Q: What is the starting design, and how does it sit on its target?

A: It is a nanobody against an antibiotic biosynthesis monooxygenase from Actinomycetes. All structures and binding effects here are computed estimates, not measurements.

Q: The target sequence is: MISRVVVTYSIRPETRDEHVRLIEGVFAQLDAEAPSTVDYQVLCRDDGVSFVHVSSHETEDGSNPIPQLAAFQEFQRDIASRLTGPPQSSAATLVAEYLGRG

The starting nanobody is: QVQLVETGGGLVQAGGSLRLSCAASGNTGTFLLMGWYRQAPGKQRELVAAITSGGIINYADSVQGRFTISRDNAKNAVYLQMNSLTPEDTAVYFCNAWGISSPNEFFGTTYWGQGTQVTVSS

The predicted pose of the binder on its target:
């Protein structure tokens, strides 16, 4: 079974470059290790400070492998100092999907 | 089991003040962020104020200068002093707290209170 999570939050504007750099580090590690058990996207809204993380994972024990990444732990270590408020995290169900980029 | 309990809501006349309190009970570690959200009828829940365990504060623009957030880390409590209230401040106010118990958590855990009604009459 695939588990899906949506996380939303906003950051202080002066921390945006550091925040994005840390996210890029996570995706560099994912690109290098290429796990087949994870899909992950990070979007920033047009205000430049509001972020949406959409992730899925499918593991035998249901555990999420993303926070096991050293780069994710680095991203998360001081995240409270960048946040304007607590993240909102929700489990989600895939209703529909269309992937036109083949 | 963590529970957040808000107190201090009620009915107040415009121009008046209220102080909201929220305390965490149960087996709690140090929360990295605590704060207040509000939801008025027909509107989305919005951030009012947040404060880190180290004292970094954020306020919504609409409350800046009128509301003051503070916390007591020893009591796992967060407070909101609301001055110069207007009818537009009428809402249910929710306490929340957020923390990471292990570096292996995906964005930690957020806890919410059940909310307390604030009504500002004209």
């Amino acid at each position: 079974m695939i588990s899906r999570v949506v996380v939303t939050y906003s950051i202080r504007p002066e921390t945006r470059d550091e925040h994005v750099r840390l996210i890029e580090g996570v995706f560099a590690q994912l690109d290098a290790e290429a796990p087949s058990t994870v899909d992950y996207q990070v979007l920033c809204r047009d205000d430049g400070v509001s972020f949406v993380h959409v992730s899925s994972h499918e593991t035998e024990d249901g555990s999420n492998p993303i926070p096991q990444l050293a780069a994710f732990q680095e991203f998360q270590r001081d995240i409270a100092s960048r946040l304007t408020g607590p993240p909102q995290s929700s489990a989600a169900t895939l209703v529909a999907e269309y992937l036109g980029r083949g | 089991q963590v529970q957040l309990v808000e107190t201090g809501g009620g009915l107040v006349q415009a121009g008046g003040s209220l102080r909201l309190s929220c305390a965490a009970s149960g087996n709690t570690g140090t929360f990295l962020l605590m704060g207040w959200y509000r939801q008025a009828p027909g509107k989305q829940r919005e951030l009012v104020a947040a404060i880190t365990s180290g004292g970094i504060i954020n306020y919504a623009d609409s409350v800046q200068g009128r509301f003051t957030i503070s916390r007591d880390n020893a009591k796992n409590a967060v407070y909101l002093q609301m001055n110069s209230l207007t009818p537009e401040d009428t809402a249910v106010y929710f306490c929340n707290a957020w923390g990471i118990s292990s570096p292996n958590e995906f964005f930690g855990t957020t806890y919410w209170g059940q909310g307390t009604q604030v009504t500002v009459s004209s």

Which residues meet?

A: Numbering sequentially along each chain, the binder's CDR3 places F106 and F107 among target strand and helix residues, including V7 and F72. The binder's L33, Y37, N96 and W98 gather around target P86, while its CDR2 touches target S81 and T84.

Q: Is L32F/T110I a predicted upgrade over the starting design?

A: No, it's a large downgrade. In CDR1, F32 rests against target A80, which leucine only grazed. In CDR3, I110 touches target P87 but cannot keep threonine's hydrogen bond to its backbone. Binder N58 gains a bond to target T84, and binder N104 leaves target Q68. Losing the hydroxyl may be costly, but neither replacement is isolated.

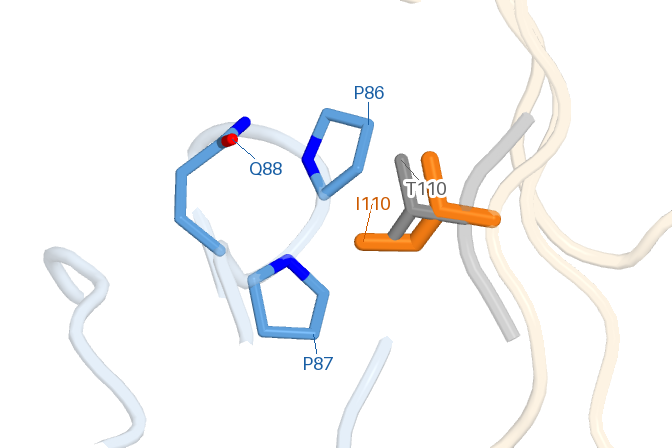
T110I beside target P86, P87 and Q88, with the old side chain gray, the new one orange and target residues blue. Throughout, dashed lines are the polar contacts of just the one model drawn; only those that persist from model to model count as bonds in the text.

Q: Is N58H, in CDR2, expected to be harmful or helpful?

A: Neither, apparently. Histidine lies against target T84 just as asparagine does, so this spot seems to accept either polar side chain. N58 stays.

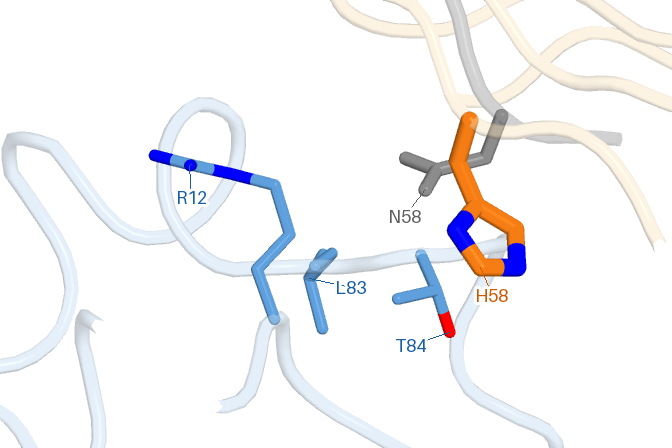
N58H with target R12, L83 and T84.

Q: Up, down or flat: how does F106M affect predicted binding?

A: Sharply down. Methionine keeps the ring's contacts with target Y40, I66, P67 and F72 but loses the strand residues V5, V7 and S55. Binder W98 also leaves target A80. A flexible chain probably fills this largely hydrophobic pocket less well than a broad ring.

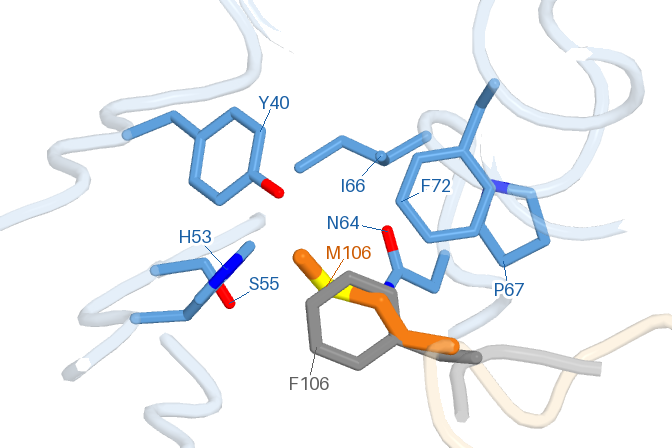
F106M among target Y40, H53, S55, I66, P67 and F72.

Q: What happens to predicted binding in the L33M variant?

A: It goes up, and this becomes the running best. The CDR1 side chain touches target L83, G85 and P86 both before and after, so the contacts don't explain the gain. Unbranched methionine may settle more comfortably against this loop.

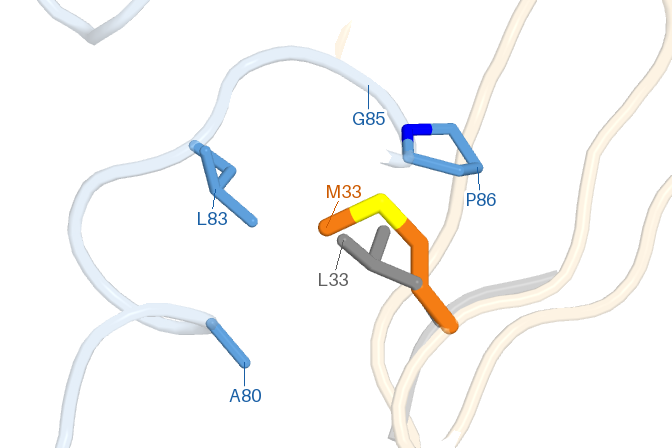
L33M next to target A80, L83, G85 and P86.

Q: With M33 in place, what would you anticipate from F106L?

A: A steep decline in predicted binding. Leucine retains target I66, P67 and F72 but misses V5, V7, Y40 and S55. Binder E105 and F107 lose their backbone hydrogen bonds to target Q76, and binder Y37 leaves target P86, although binder W112 gains a bond to target Q88. Being hydrophobic seems insufficient here.

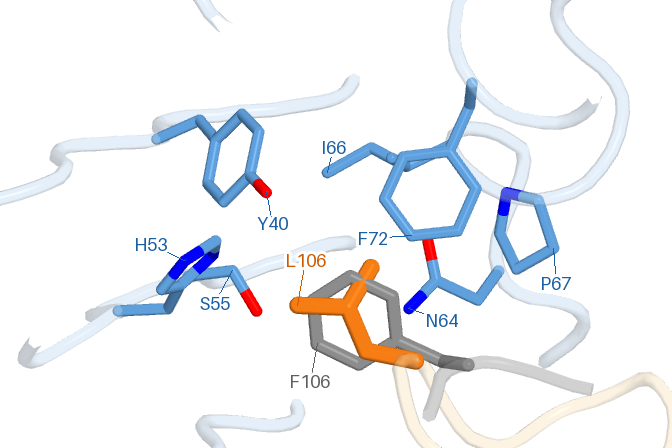
F106L with target Y40, S55, I66, P67 and F72.

Q: Is F106T an upgrade over the running best?

A: No, it's predicted to be a major downgrade. Small, partly polar threonine keeps the same target I66, P67 and F72 contacts as leucine. With no losses elsewhere this time, the missing reach toward the target's strands looks like the shared problem.

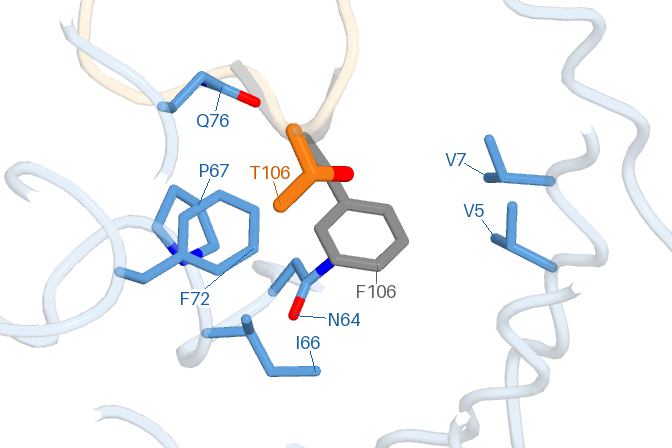
F106T near target V5, V7, I66, P67 and F72.

Q: Does G108A look harmful or helpful?

A: Very harmful, according to the prediction. This CDR3 glycine only brushes target Q76, and alanine makes no lasting contact. Binder W98 loses target A80, and binder I100 loses target Q76. Glycine allows backbone angles that alanine disfavors, so it may let the loop take the shape its neighbors need.

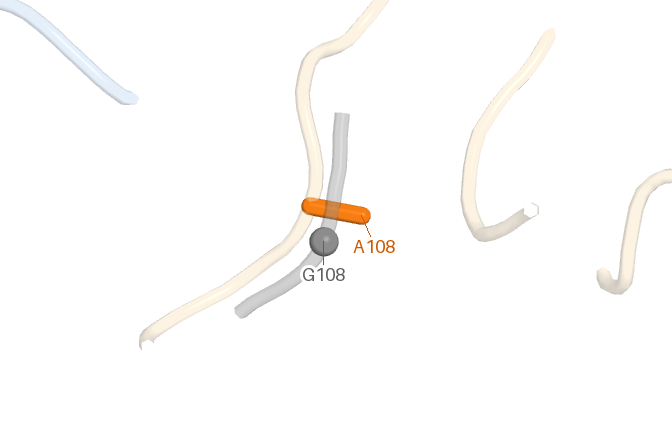
G108A, with no target residue near enough to be drawn.

Q: Does F107Q send modelled binding up, down or leave it flat?

A: Far down. Phenylalanine nestles among target V7, Y9, H53, F72, F75, I79 and P87. Glutamine gives these up for target S89, the backbone bond to target Q76 shifts to binder F106, and binder W98 leaves target A80. A polar amide presumably suits this oily, aromatic pocket poorly.

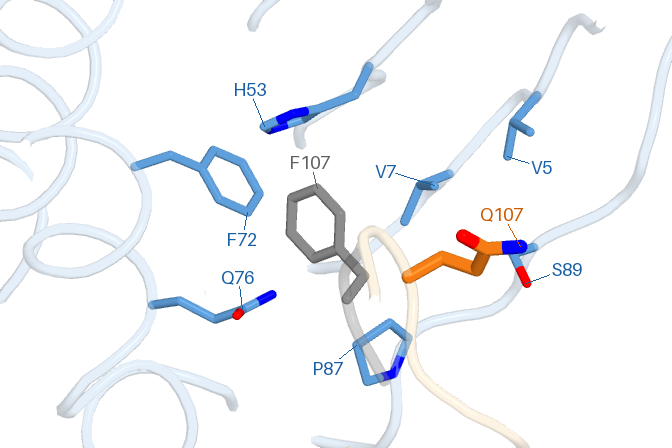
F107Q with target V7, H53, F72, Q76, P87 and S89.

Q: What happens to binding with N104S?

A: It likely stays put. The CDR3 asparagine leans on target Q68, whereas serine merely skims P67, Q68 and Q73. Binder P103 gains contact with target Q73 and a backbone bond to Q76, which may compensate. N104 stays.

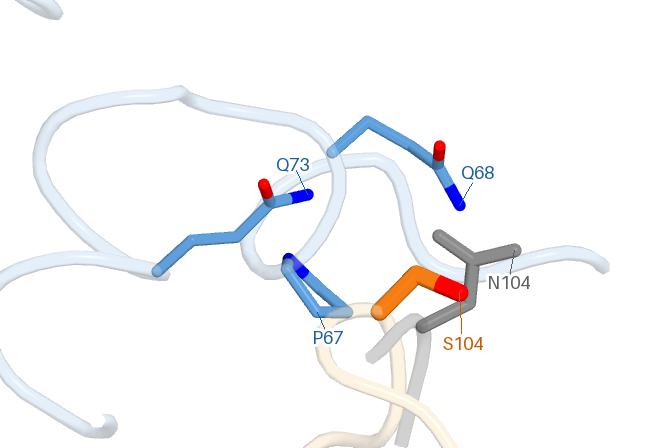
N104S beside target P67, Q68 and Q73.

Q: What outcome would you anticipate for E105G/F107Y?

A: A large predicted decline. G105 preserves glutamate's backbone bond to target Q76. Y107 hydrogen-bonds to target Y40 and H53 but loses Y9, I79, P87 and its own backbone bond to Q76. The hydroxyl may pull the ring out of place, though this pair alone cannot assign blame.

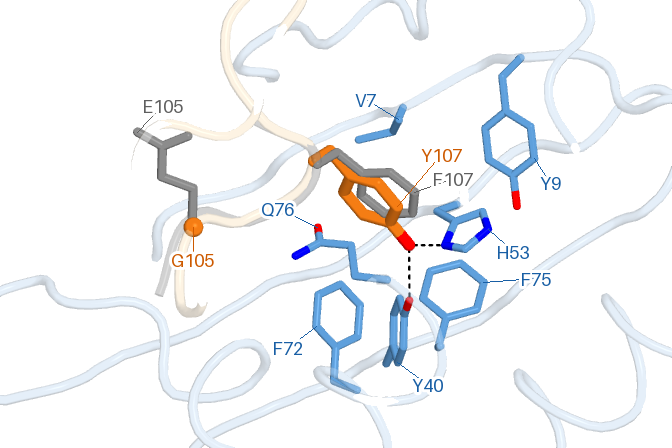
E105G/F107Y with target V7, Y9, Y40, H53, F72, F75 and Q76.

Q: Is F107V an upgrade?

A: No, the prediction is a severe downgrade. Of the ring's partners, valine keeps only target V7, while adding S89. As with glutamine, the bond to target Q76 passes to binder F106, and binder W98 leaves target A80. Valine is hydrophobic but probably too short to fill the pocket.

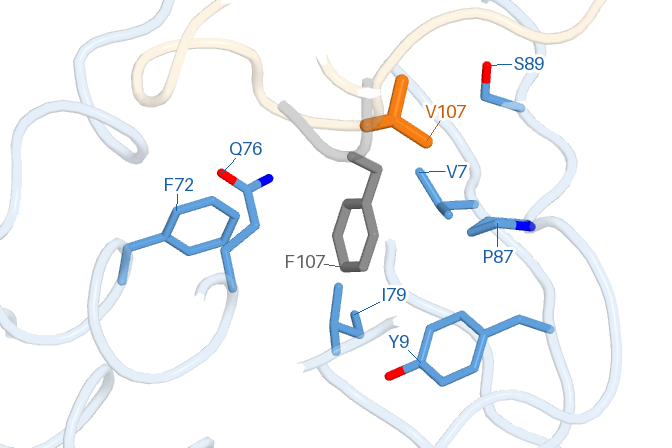
F107V among target V7, Y9, F72, I79, P87 and S89.

Q: Is N104I predicted to harm or help?

A: Neither. Isoleucine touches target Q68 as asparagine does. Binder P103 gains target Q73, while binder N96 loses target P86 and binder F106 loses target Y40. Position 104 seems tolerant of both polar and hydrophobic side chains, and the running best is unchanged.

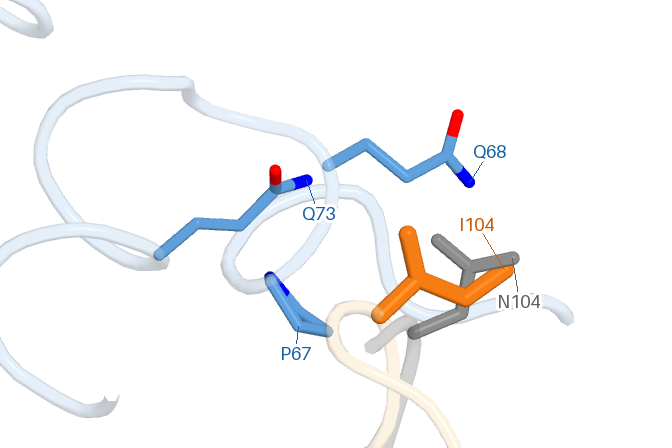
N104I beside target P67, Q68 and Q73.

Q: Up, down or flat for F107Y on its own?

A: Strongly down, in the prediction. Tyrosine keeps all of phenylalanine's contacts and adds a hydrogen bond to target H53. The binder's N96 and F106 lose target P86 and Y40 respectively, but N104I tolerates those same losses, so the contacts don't explain this result. Burying a hydroxyl may cost more than its bond repays.

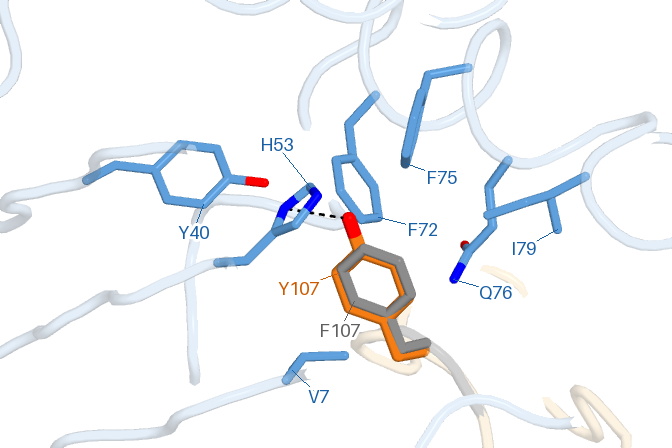
F107Y among target V7, Y40, H53, F72, F75 and I79.

Q: What happens to binding in the N96W variant?

A: It likely goes up, and W96 joins M33 in the running best. At the base of CDR3, both side chains touch target P86, but tryptophan offers a broad aromatic face, which plausibly suits a proline ring better than a small amide does. The gain comes despite binder F106 losing target Y40.

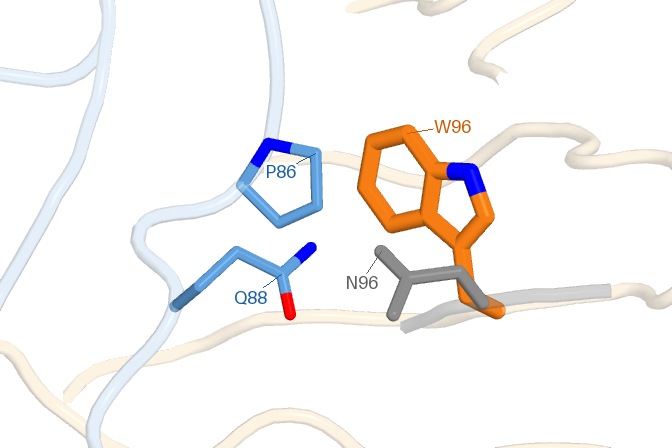
N96W next to target P86 and Q88.

Q: What would you anticipate from E105F/F106S?

A: A decline in predicted binding. F105 trades glutamate's backbone bond to target Q76 for the pocket F106 occupied, meeting target V5, Y40, S55, I66 and F72. S106 only grazes target S89. Binder N104 swaps target Q68 and Q73 for a backbone bond to Q76, and binder I100 loses Q76. The loop apparently shifts to keep a ring in the pocket, which may be why the decline is milder than with other losses of F106.

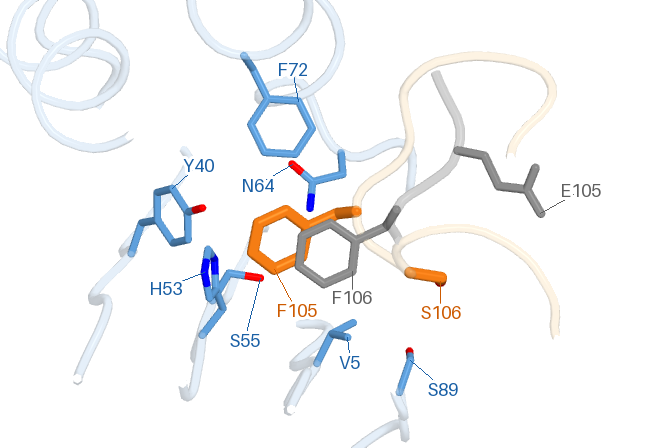
E105F/F106S, with the old binder overlaid on the new pose, near target V5, Y40, S55, F72 and S89.

Q: Is N104A/F107K an upgrade over the running best?

A: No, it's a large predicted downgrade. A104 loses asparagine's hydrogen bond to target Q73 and only skims P67 and Q68. K107 gives up the ring's pocket and the backbone bond to target Q76, just brushing S89, while binder W98 loses target A80. Charged lysine in place of a buried ring is the likelier culprit, given the tolerance at 104, but it isn't isolated.

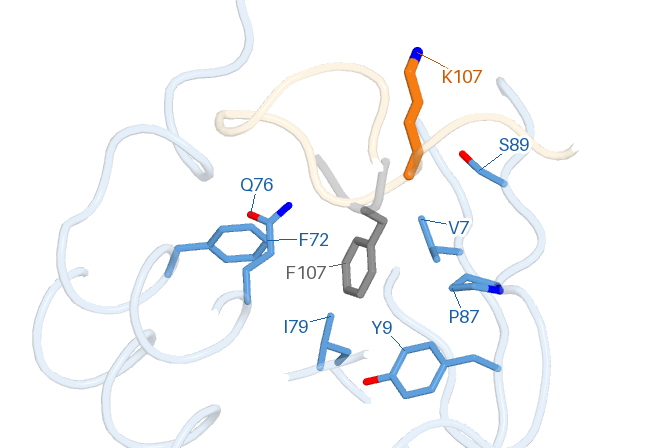
F107K with target V7, Y9, F72, I79, P87 and S89.

Q: Is E105G alone harmful or helpful?

A: Neither, by the prediction, so E105 stays. Its bond to target Q76 uses the backbone, which glycine still supplies. Binder N104 gains target P67, and binder T110 gains target P86. Together with the lone F107Y result, this points to tyrosine as the trouble in E105G/F107Y.

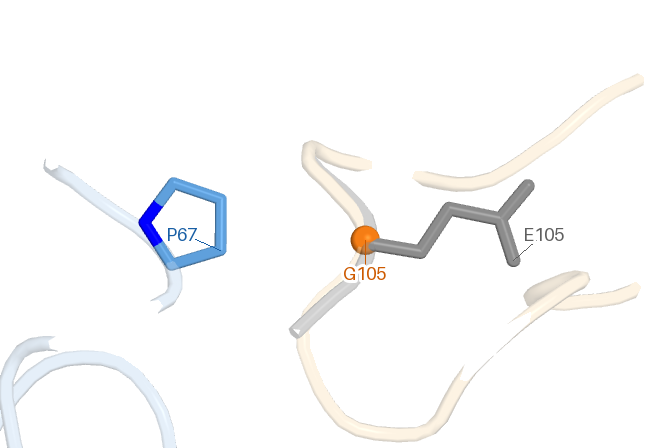
E105G near target P67.

Q: Up, down or flat: how does I100L/F106Y affect predicted binding?

A: Up, making it the running best. L100 rests on target Q76 as isoleucine did. Y106 keeps the ring's contacts with target V5, V7, I66, P67 and F72 and adds a hydrogen bond to S55. Binder P103 gains a backbone bond to target Q76, while binder W98 loses target A80. A hydroxyl meeting a polar partner is an appealing explanation, but neither replacement can be credited alone.

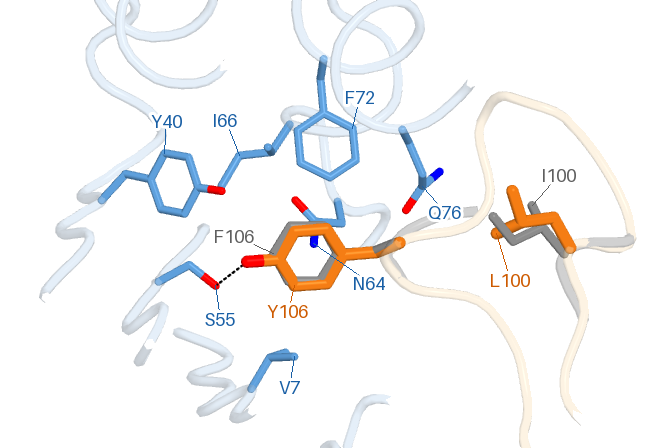
I100L/F106Y with target V7, Y40, S55, I66, F72 and Q76.

Q: Which design comes out best overall?

A: The one carrying L33M/N96W/I100L/F106Y, predicted to bind far better than the start, with a confidently modelled interface. Its sequence is: QVQLVETGGGLVQAGGSLRLSCAASGNTGTFLMMGWYRQAPGKQRELVAAITSGGIINYADSVQGRFTISRDNAKNAVYLQMNSLTPEDTAVYFCWAWGLSSPNEYFGTTYWGQGTQVTVSS

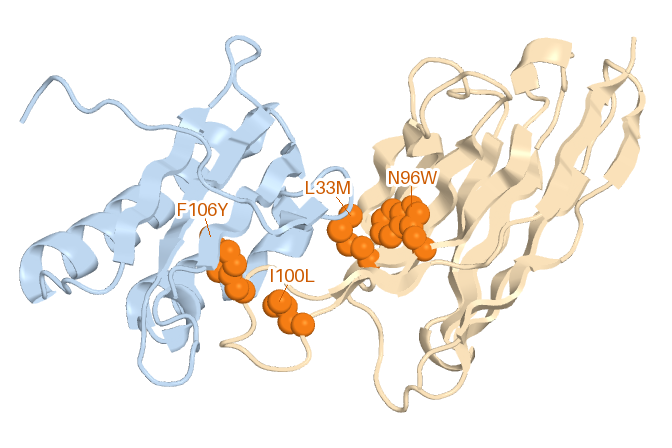
The whole final complex, with the target pale blue, the binder pale orange and side chains that differ from the start as orange spheres.

Q: What does this target want from a binder?

A: The predictions favor neighboring aromatic rings in CDR3. Binder position 106 wants a ring reaching target V5 and V7 as well as I66, P67 and F72, and tyrosine there can bond to target S55. Position 107 wants phenylalanine for the pocket lined by target Y9, F72, F75 and I79, where even tyrosine fares badly.

Along the target's L83 to P87 loop, they favor methionine at binder position 33 and tryptophan at 96, alongside W98. The CDR3 backbone bonds to target Q76, and the side chains at binder positions 104 and 105 seem more negotiable, as does 58 in CDR2.

The predictions argue against non-aromatic residues at binder positions 106 and 107, against replacing G108 with even alanine, and against the L32F/T110I pair. An extra hydrogen bond is no guarantee: the side chain also has to suit the pocket around it.